# Substitutions in a minibinder modelled against a MarR family repressor

The binder covered a surface of helices, strands and loops, rich in arginine and lysine, on a MarR family transcriptional repressor from Morganellaceae. All structures and binding outcomes here were computed, and none was tested experimentally.

Target sequence: MDKNELENALSLLQCTLVAQRTRYTPEQVTWGQYDILELLRLRGDLTPSQLSDTLAISRQNLSKFMRGLKTLGFIGQYRSDKDKRELITHLTDDGHAFLARAALGRKQNAEKIRLVLTRDEQARFIELSHKIINSLSPEKSDENKS

Starting binder, 78 residues: SVARRLKDLLEEMAKELDEFEDFYNEFVKAVDKNGEDNYEYMEDMIEVLLDEAPEVLDPEAAAYYSRRLKELLREVRA

Here is the predicted structure of the unmutated complex.
């Protein structure tokens, strides 16, 4: 098999998946911003300190991500009733809807793939995908070798 | 120095909201590690604070701190 065939197939698959994500969620949300939304969905309302600590990003960079999310209307902030010096970040209804559209898009992509692959091909694709993901995750590879 | 005045300003802002204490602590660590003359870093920090302050502070406090931050920004850019 030609080396260029694998490189080209990976490139085309990546482009296709990115295009599908854009169709379901056209808002320009970065990966870091997506992680903020998902953390708020999973853990509920959080302070900026809790967000930056959990995501391992600087407070300065967190502010940059949050500014875009506030402009899109996906998060809001309010002062804590217990401590008016404490600012709390929450996911808005539009933020919840954005995450729901993303999840629906992933489900719809999987349904389309199920129609074109046999069950054996699906099982093989999942196995191969995990091998590829593990190979491309330097943090996981470094941890396994230490 | 501009670094010292920015540090003092962040400490004042932390009295308004706890989140500015995070900025203060992060700035102090950056100065300890890289020195007081990283003007590109300070410019970026000030720009972030100028975006944040009007969104999270009362209007009078936001106006006061924005004015002082703009003065520092001019010095960093000079």
């Amino acid at each position: 098999m030609d080396k260029n065939e694998l490189e080209n197939a990976l490139s085309l698959l990546q482009c296709t998946l990115v295009a599908q994500r854009t169709r379901y969620t056209p808002e320009q949300v970065t990966w870091g911003q997506y992680d903020i939304l998902e953390l708020l969905r999973l853990r509920g309302d959080l302070t900026p300190s809790q967000l930056s600590d959990t995501l391992a990003i600087s407070r300065q960079n967190l502010s940059k991500f949050m500014r875009g999310l506030k402009t899109l209307g996906f998060i809001g902030q309010y002062r804590s009733d217990k401590d008016k010096r404490e600012l709390i970040t929450h996911l808005t209804d539009d933020g919840h809807a954005f995450l729901a559209r993303a999840a629906l898009g992933r489900k719809q992509n999987a349904e389309k793939i199920r129609l074109v692959l046999t069950r054996d091909e699906q099982a093989r694709f999942i196995e191969l995908s995990h091998k590829i993901i593990n190979s491309l995750s330097p943090e996981k590879s470094d941890e396994n070798k230490s | 120095s501009v670094a010292r005045r920015l540090k003092d300003l962040l400490e004042e802002m932390a009295k308004e909201l706890d989140e500015f204490e995070d900025f203060y602590n992060e700035f102090v660590k950056a100065v300890d590690k890289n020195g007081e003359d990283n003007y590109e870093y300070m410019e970026d920090m000030i720009e972030v604070l100028l975006d944040e302050a009007p969104e999270v502070l009362d209007p009078e406090a936001a106006a006061y701190y924005s004015r002082r931050l703009k003065e520092l920004l001019r010095e960093v850019r000079a």

Each variant was compared with the template, the best design up to that point. Substituted residues always belong to the binder.

## E26K and Y41W

Glu26, in helix 2, lay against target Ser58 and hydrogen-bonded to the backbone of Arg59 and Gln60; Tyr41, in helix 3, grazed Gln60. The pair was predicted to diminish binding sharply, and no reliable complex emerged. Lysine cannot accept hydrogen bonds from backbone amides as a carboxylate can, although the tryptophan may also have contributed.

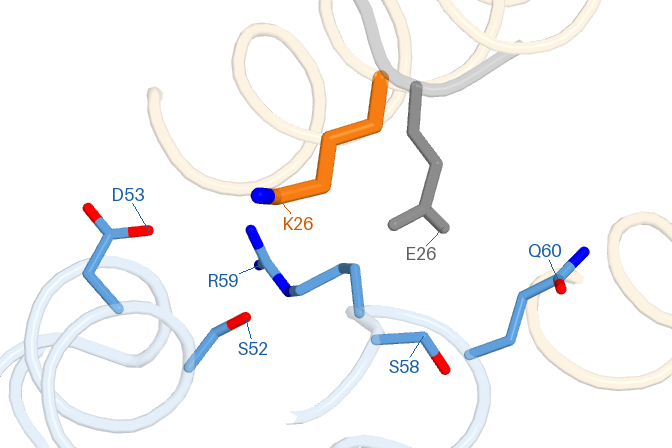
E26K near target Ser58, Arg59 and Gln60, with the old side chain gray, the new one orange and target residues blue. Dashes in these pictures mark polar contacts in a single prediction; the text goes by what most predictions agree on, which may be fewer bonds.

## E16I and E26K

Glu16, in helix 1, only brushed target Arg79 and Arg85, while Glu26 held the backbone of Arg59 and Gln60. Predicted binding again fell steeply, leaving the binder's placement uncertain. The recurrence cast suspicion on Lys26, a positive charge beside target Arg59, without isolating it.

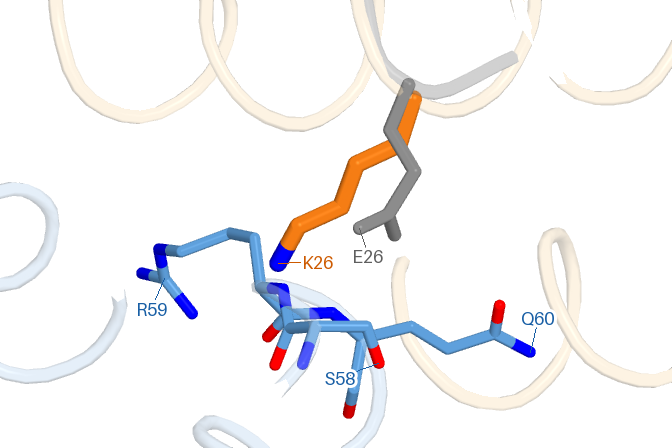
E26K, laid onto the earlier design's pose, with target Ser58, Arg59 and Gln60.

## D22L and E52G

Asp22 hydrogen-bonded to target Ser49 and rested against Arg59; Glu52, in helix 3, formed a salt bridge with Arg59 and a hydrogen bond with Ser63. Replacing both was predicted to diminish binding greatly. No dependable arrangement was found, plausibly because Arg59 lost its acidic neighbours and glycine loosened the helix.

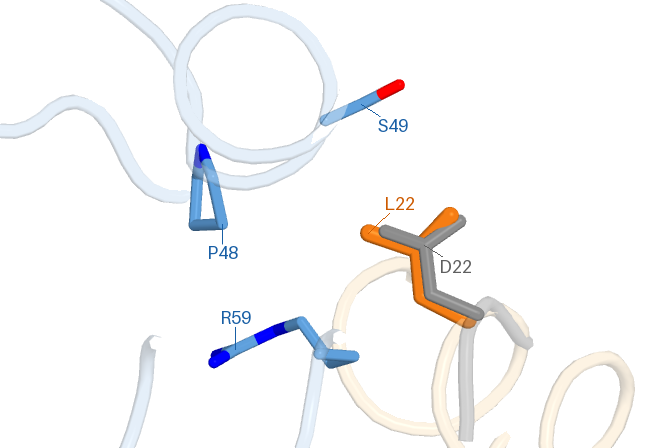
D22L with target Pro48, Ser49 and Arg59.

## F23L

The Phe23 ring, in helix 2, lay against target Arg59. Leucine here was predicted to diminish binding. It touched Arg59 and Gln60, and binder Glu21 and Asp22 gained salt bridges, but Asp22 lost its bond to target Ser49. A flat aromatic face may suit arginine better than a branched chain does.

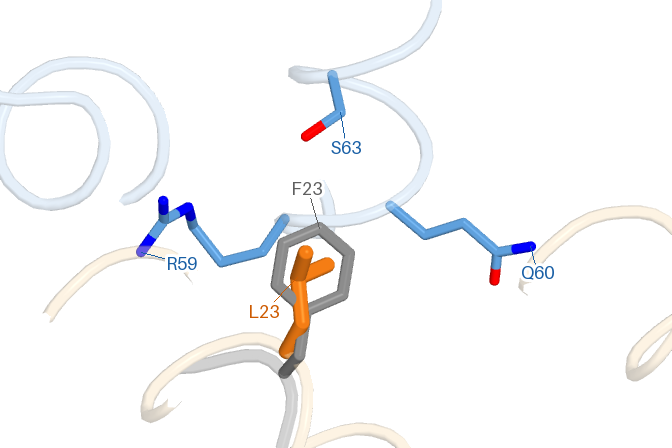
F23L with target Arg59, Gln60 and Ser63.

## V56L

Val56, in helix 3, contacted target Leu87 and made a backbone hydrogen bond to Arg79. The model predicted diminished binding with leucine. Both interactions survived, but binder Leu17 left target Arg79 and Asp18 lost its backbone bond to Arg85, suggesting that the extra bulk displaced nearby parts of the binder.

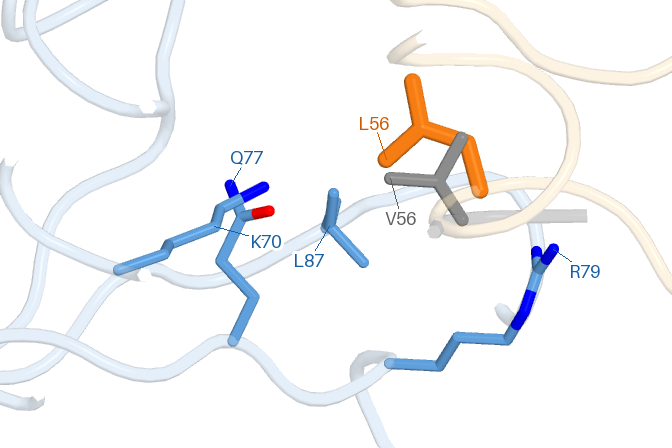
V56L with target Lys70, Gln77, Arg79 and Leu87.

## E16Y and Y41D

Glu16 sat at the fringe of target Arg79 and Arg85, and Tyr41 at the fringe of Gln60. Predicted binding was essentially unchanged, and the template was retained. Tyr16 remained marginal and Asp41 had no lasting contact, consistent with both positions being peripheral.

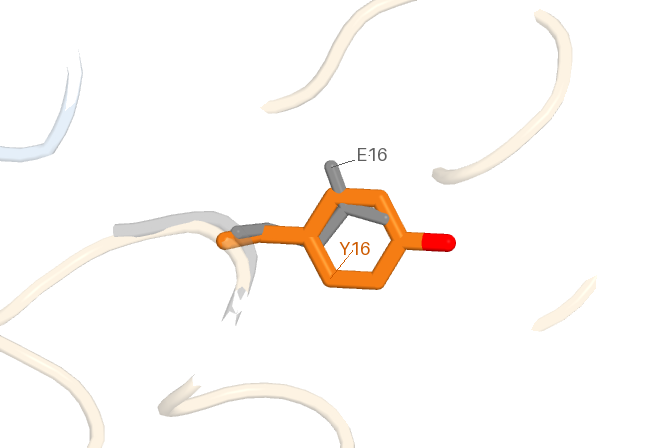
E16Y, with no target residue close enough to be drawn.

## D44N and L57N

Asp44, in helix 3, hydrogen-bonded to target Gln60 and paired with Lys64; the loop residue Leu57 skimmed Arg79. Together, the substitutions were predicted to diminish binding. Asn57 settled against Arg79, but Asn44 merely grazed Gln60, and binder Glu52 lost its salt bridge to Arg59. Neutralizing position 44 was a plausible but unisolated cause.

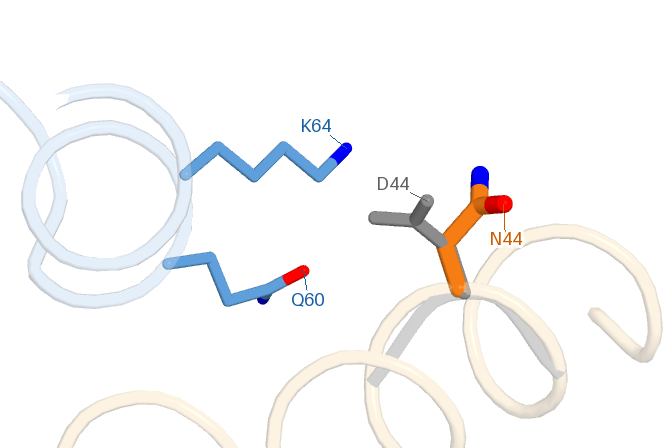
D44N with target Gln60 and Lys64.

## M45L

Met45, in helix 3, rested against target Gln60. Leucine was predicted to boost binding, and this variant became the template. Leu45 kept the contact, while binder Phe23 took the place of Val48 against Gln60. The contacts explained little, though a less flexible hydrophobic side chain may have steadied the region.

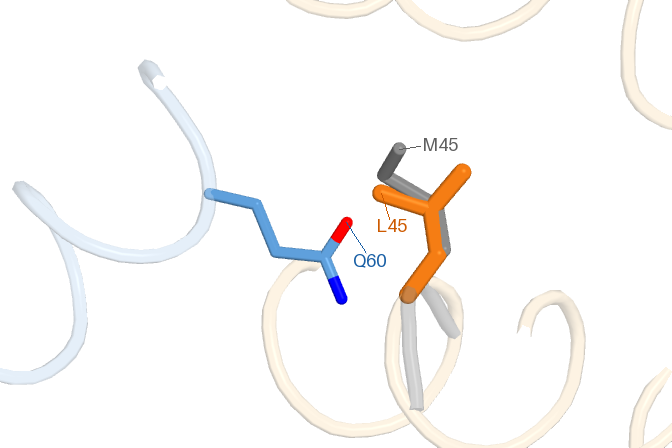
M45L with target Gln60.

## L17Q and L45N

Leu17, in a loop, nestled against target Arg79 and Arg85, and Leu45 against Gln60. These polar replacements were predicted to diminish binding severely. Gln17 hydrogen-bonded to Arg79 and still met Arg85, but Asn45 scarcely reached Gln60, which binder Phe23 also left. The new bond apparently could not offset the lost nonpolar surface.

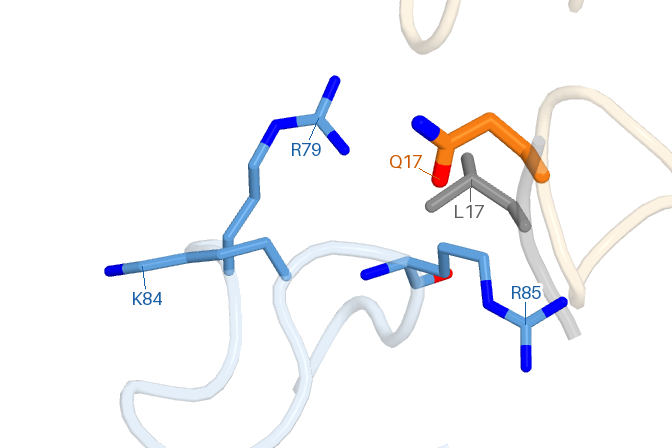
L17Q with target Arg79, Lys84 and Arg85.

## K15D and V48M

Lys15, in helix 1, lightly touched target Arg85, and Val48, in helix 3, lay against Lys64. A large loss of binding was predicted, with no trustworthy docking. Methionine may have crowded the interface, or aspartate may have weakened helix 1.

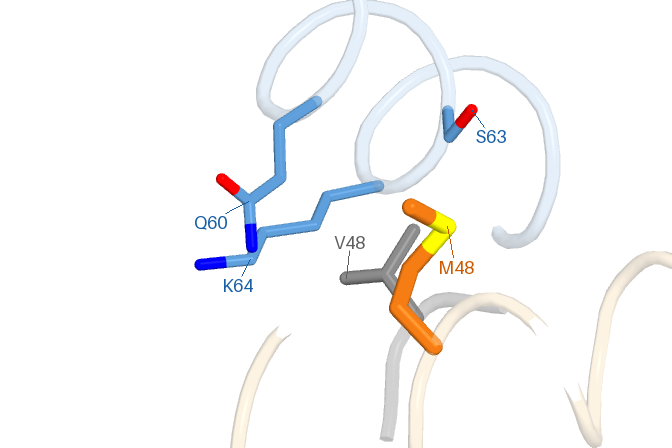
V48M with target Gln60, Ser63 and Lys64.

## E16V and E26N

Glu16 was at the edge of target Arg79 and Arg85; Glu26 contacted Ser58 and Arg59 and bonded to the latter's backbone. This combination was predicted to diminish binding markedly, and its position on the target was unresolved. Since position 16 had tolerated tyrosine, the shorter, uncharged Asn26 was the likelier cause.

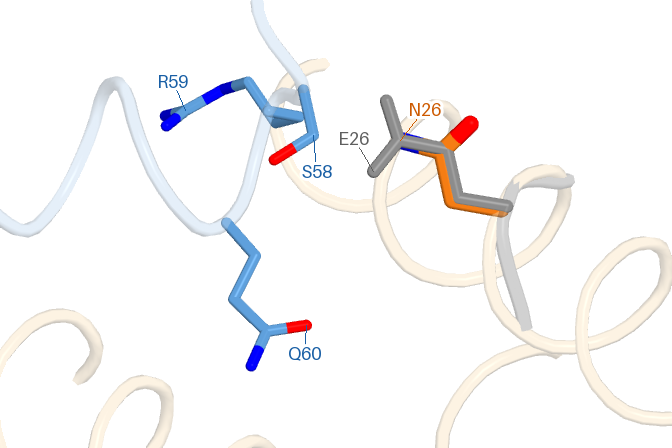
E26N, laid onto the earlier design's pose, with target Ser58, Arg59 and Gln60.

## F23I and D58E

Phe23 now covered target Arg59 and Gln60, whereas the binder's loop residue Asp58 just reached Arg79. Binding was predicted to diminish. Ile23 made only glancing contact with Arg59, and Glu58 had no persistent partner. As with leucine, losing the ring probably mattered.

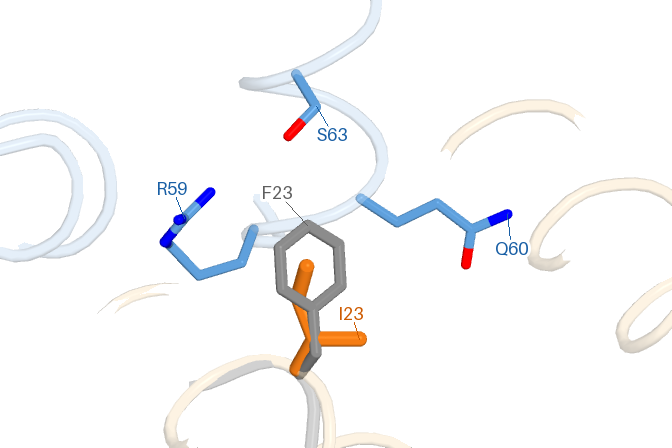
F23I with target Arg59, Gln60 and Ser63.

## E26P and E52L

Glu26 engaged the backbone of target Arg59, and Glu52 its charged side chain as well as Ser63. The prediction was for greatly diminished binding, without a credible complex. Neither replacement could supply those polar interactions, and proline may also have distorted helix 2.

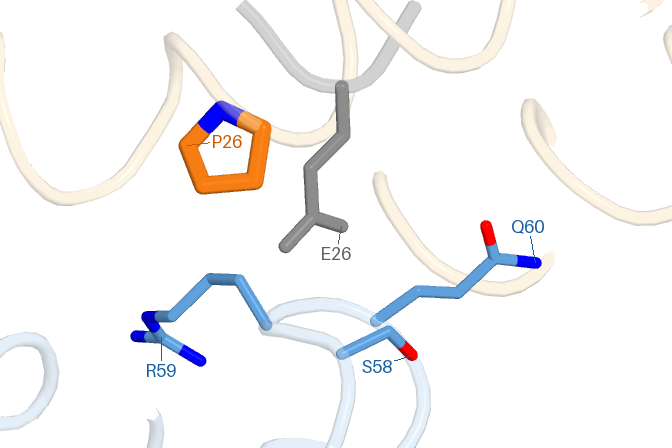
E26P, laid onto the earlier design's pose, with target Ser58, Arg59 and Gln60.

## D18Q

Asp18, in helix 2, met target Arg85 through side-chain contact, a backbone hydrogen bond and a salt bridge, but lay near the like-charged Asp83. Glutamine left predicted binding about level and was not carried forward. It kept the contact and backbone bond, while binder Glu21 paired with Arg85. That pairing and relief from repulsion may have balanced the lost bridge.

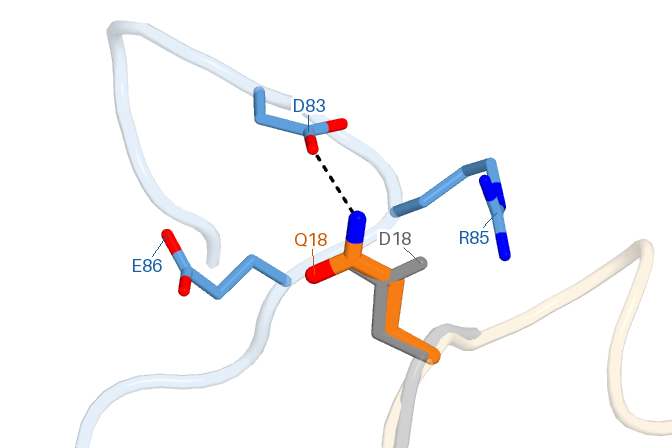
D18Q with target Asp83, Arg85 and Glu86.

## E52A

Glu52 linked target Arg59 and Ser63. Trimming it to alanine was predicted to diminish binding. Ala52 had no stable target contact, and since alanine suits helices, the loss probably reflected the missing salt bridge and hydrogen bond.

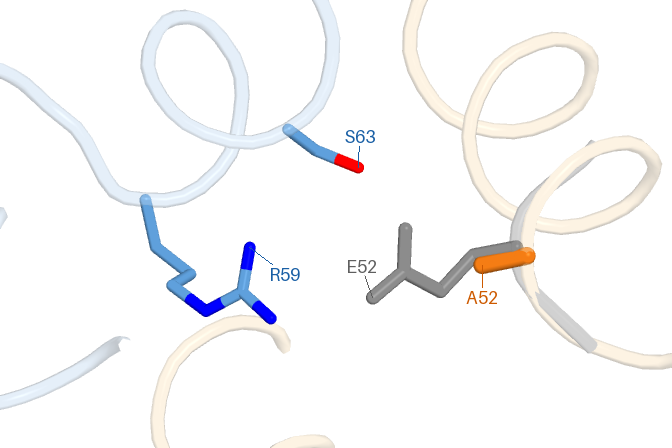
E52A with target Arg59 and Ser63.

## V48S

Val48 sat against target Lys64. With serine, the calculation pointed to diminished binding. Ser48 only brushed target Gln60, Ser63, Lys64 and Arg67. Taken with the methionine variant, this suggested a site suited to a compact hydrophobic group.

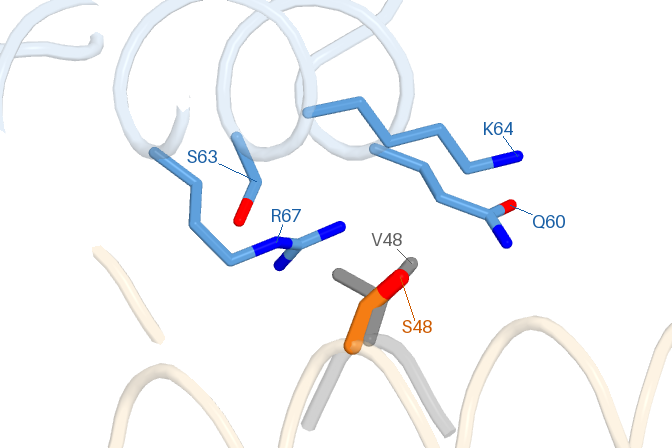
V48S with target Gln60, Ser63, Lys64 and Arg67.

## E19T and D51W

Glu19, in helix 2, touched target Pro48 and formed a salt bridge with Arg59; Asp51, in helix 3, contacted and paired with Arg67. The two substitutions were predicted to boost binding and were adopted. Thr19 hydrogen-bonded to Arg59, and Trp51 lay against Arg67. A broad indole ring against arginine may have outweighed the lost salt bridges, but neither substitution was tested alone.

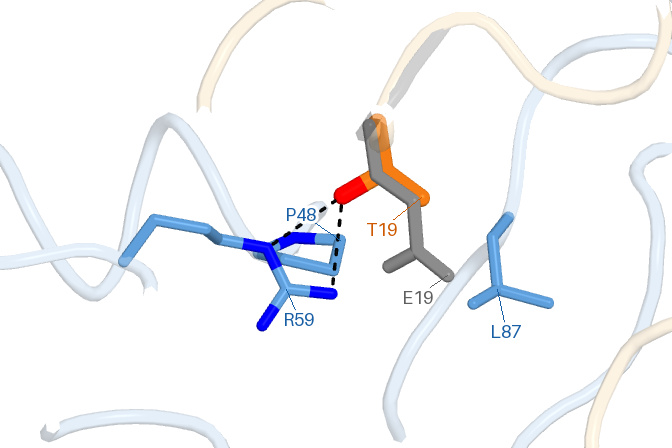
E19T with target Pro48, Arg59 and Leu87.

## The final design and the target's preferences

The best design combined M45L, E19T and D51W. Its interface was modelled with confidence, and its predicted binding was far better than that of the starting design.

Final sequence: SVARRLKDLLEEMAKELDTFEDFYNEFVKAVDKNGEDNYEYMEDLIEVLLWEAPEVLDPEAAAYYSRRLKELLREVRA

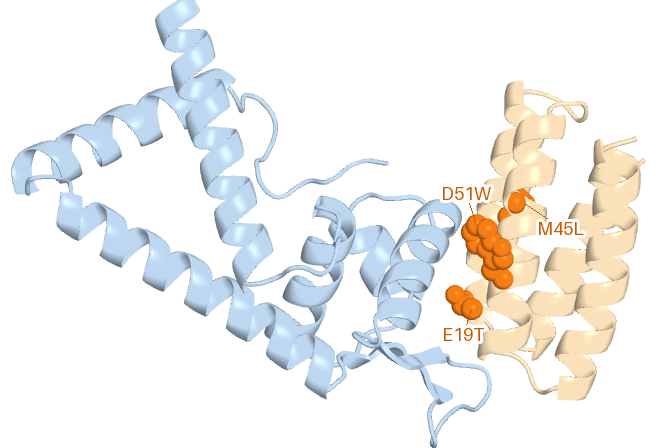
The final complex, with the target pale blue, the binder pale orange and side chains that differ from the start as orange spheres.

The predictions favored a mixed polar and aromatic setting for target Arg59: binder Glu52 for its charge, Phe23 against its side chain and Glu26 at its backbone, with Asp22 alongside, bonded to target Ser49. Single substitutions supported Glu52 and Phe23; the evidence for Glu26 and Asp22 came only from paired changes.

Around target Gln60 and Lys64, they favored leucine at binder position 45, valine at 48 and, less certainly, aspartate at 44. Near target Arg79, Arg85 and Leu87, the preferred arrangement kept binder Val56, probably Leu17, and the backbone bond from position 18. Thr19 and Trp51 were favored as a pair, so acids were not required at every basic target residue, and binder positions 16, 18 and 41 tolerated some change.

The changes to avoid, by these predictions, were removing the carboxylates at 26 or 52, replacing the ring at 23 with an aliphatic chain, enlarging Val56, and making the hydrophobic contacts at 48, and probably 17 and 45, polar.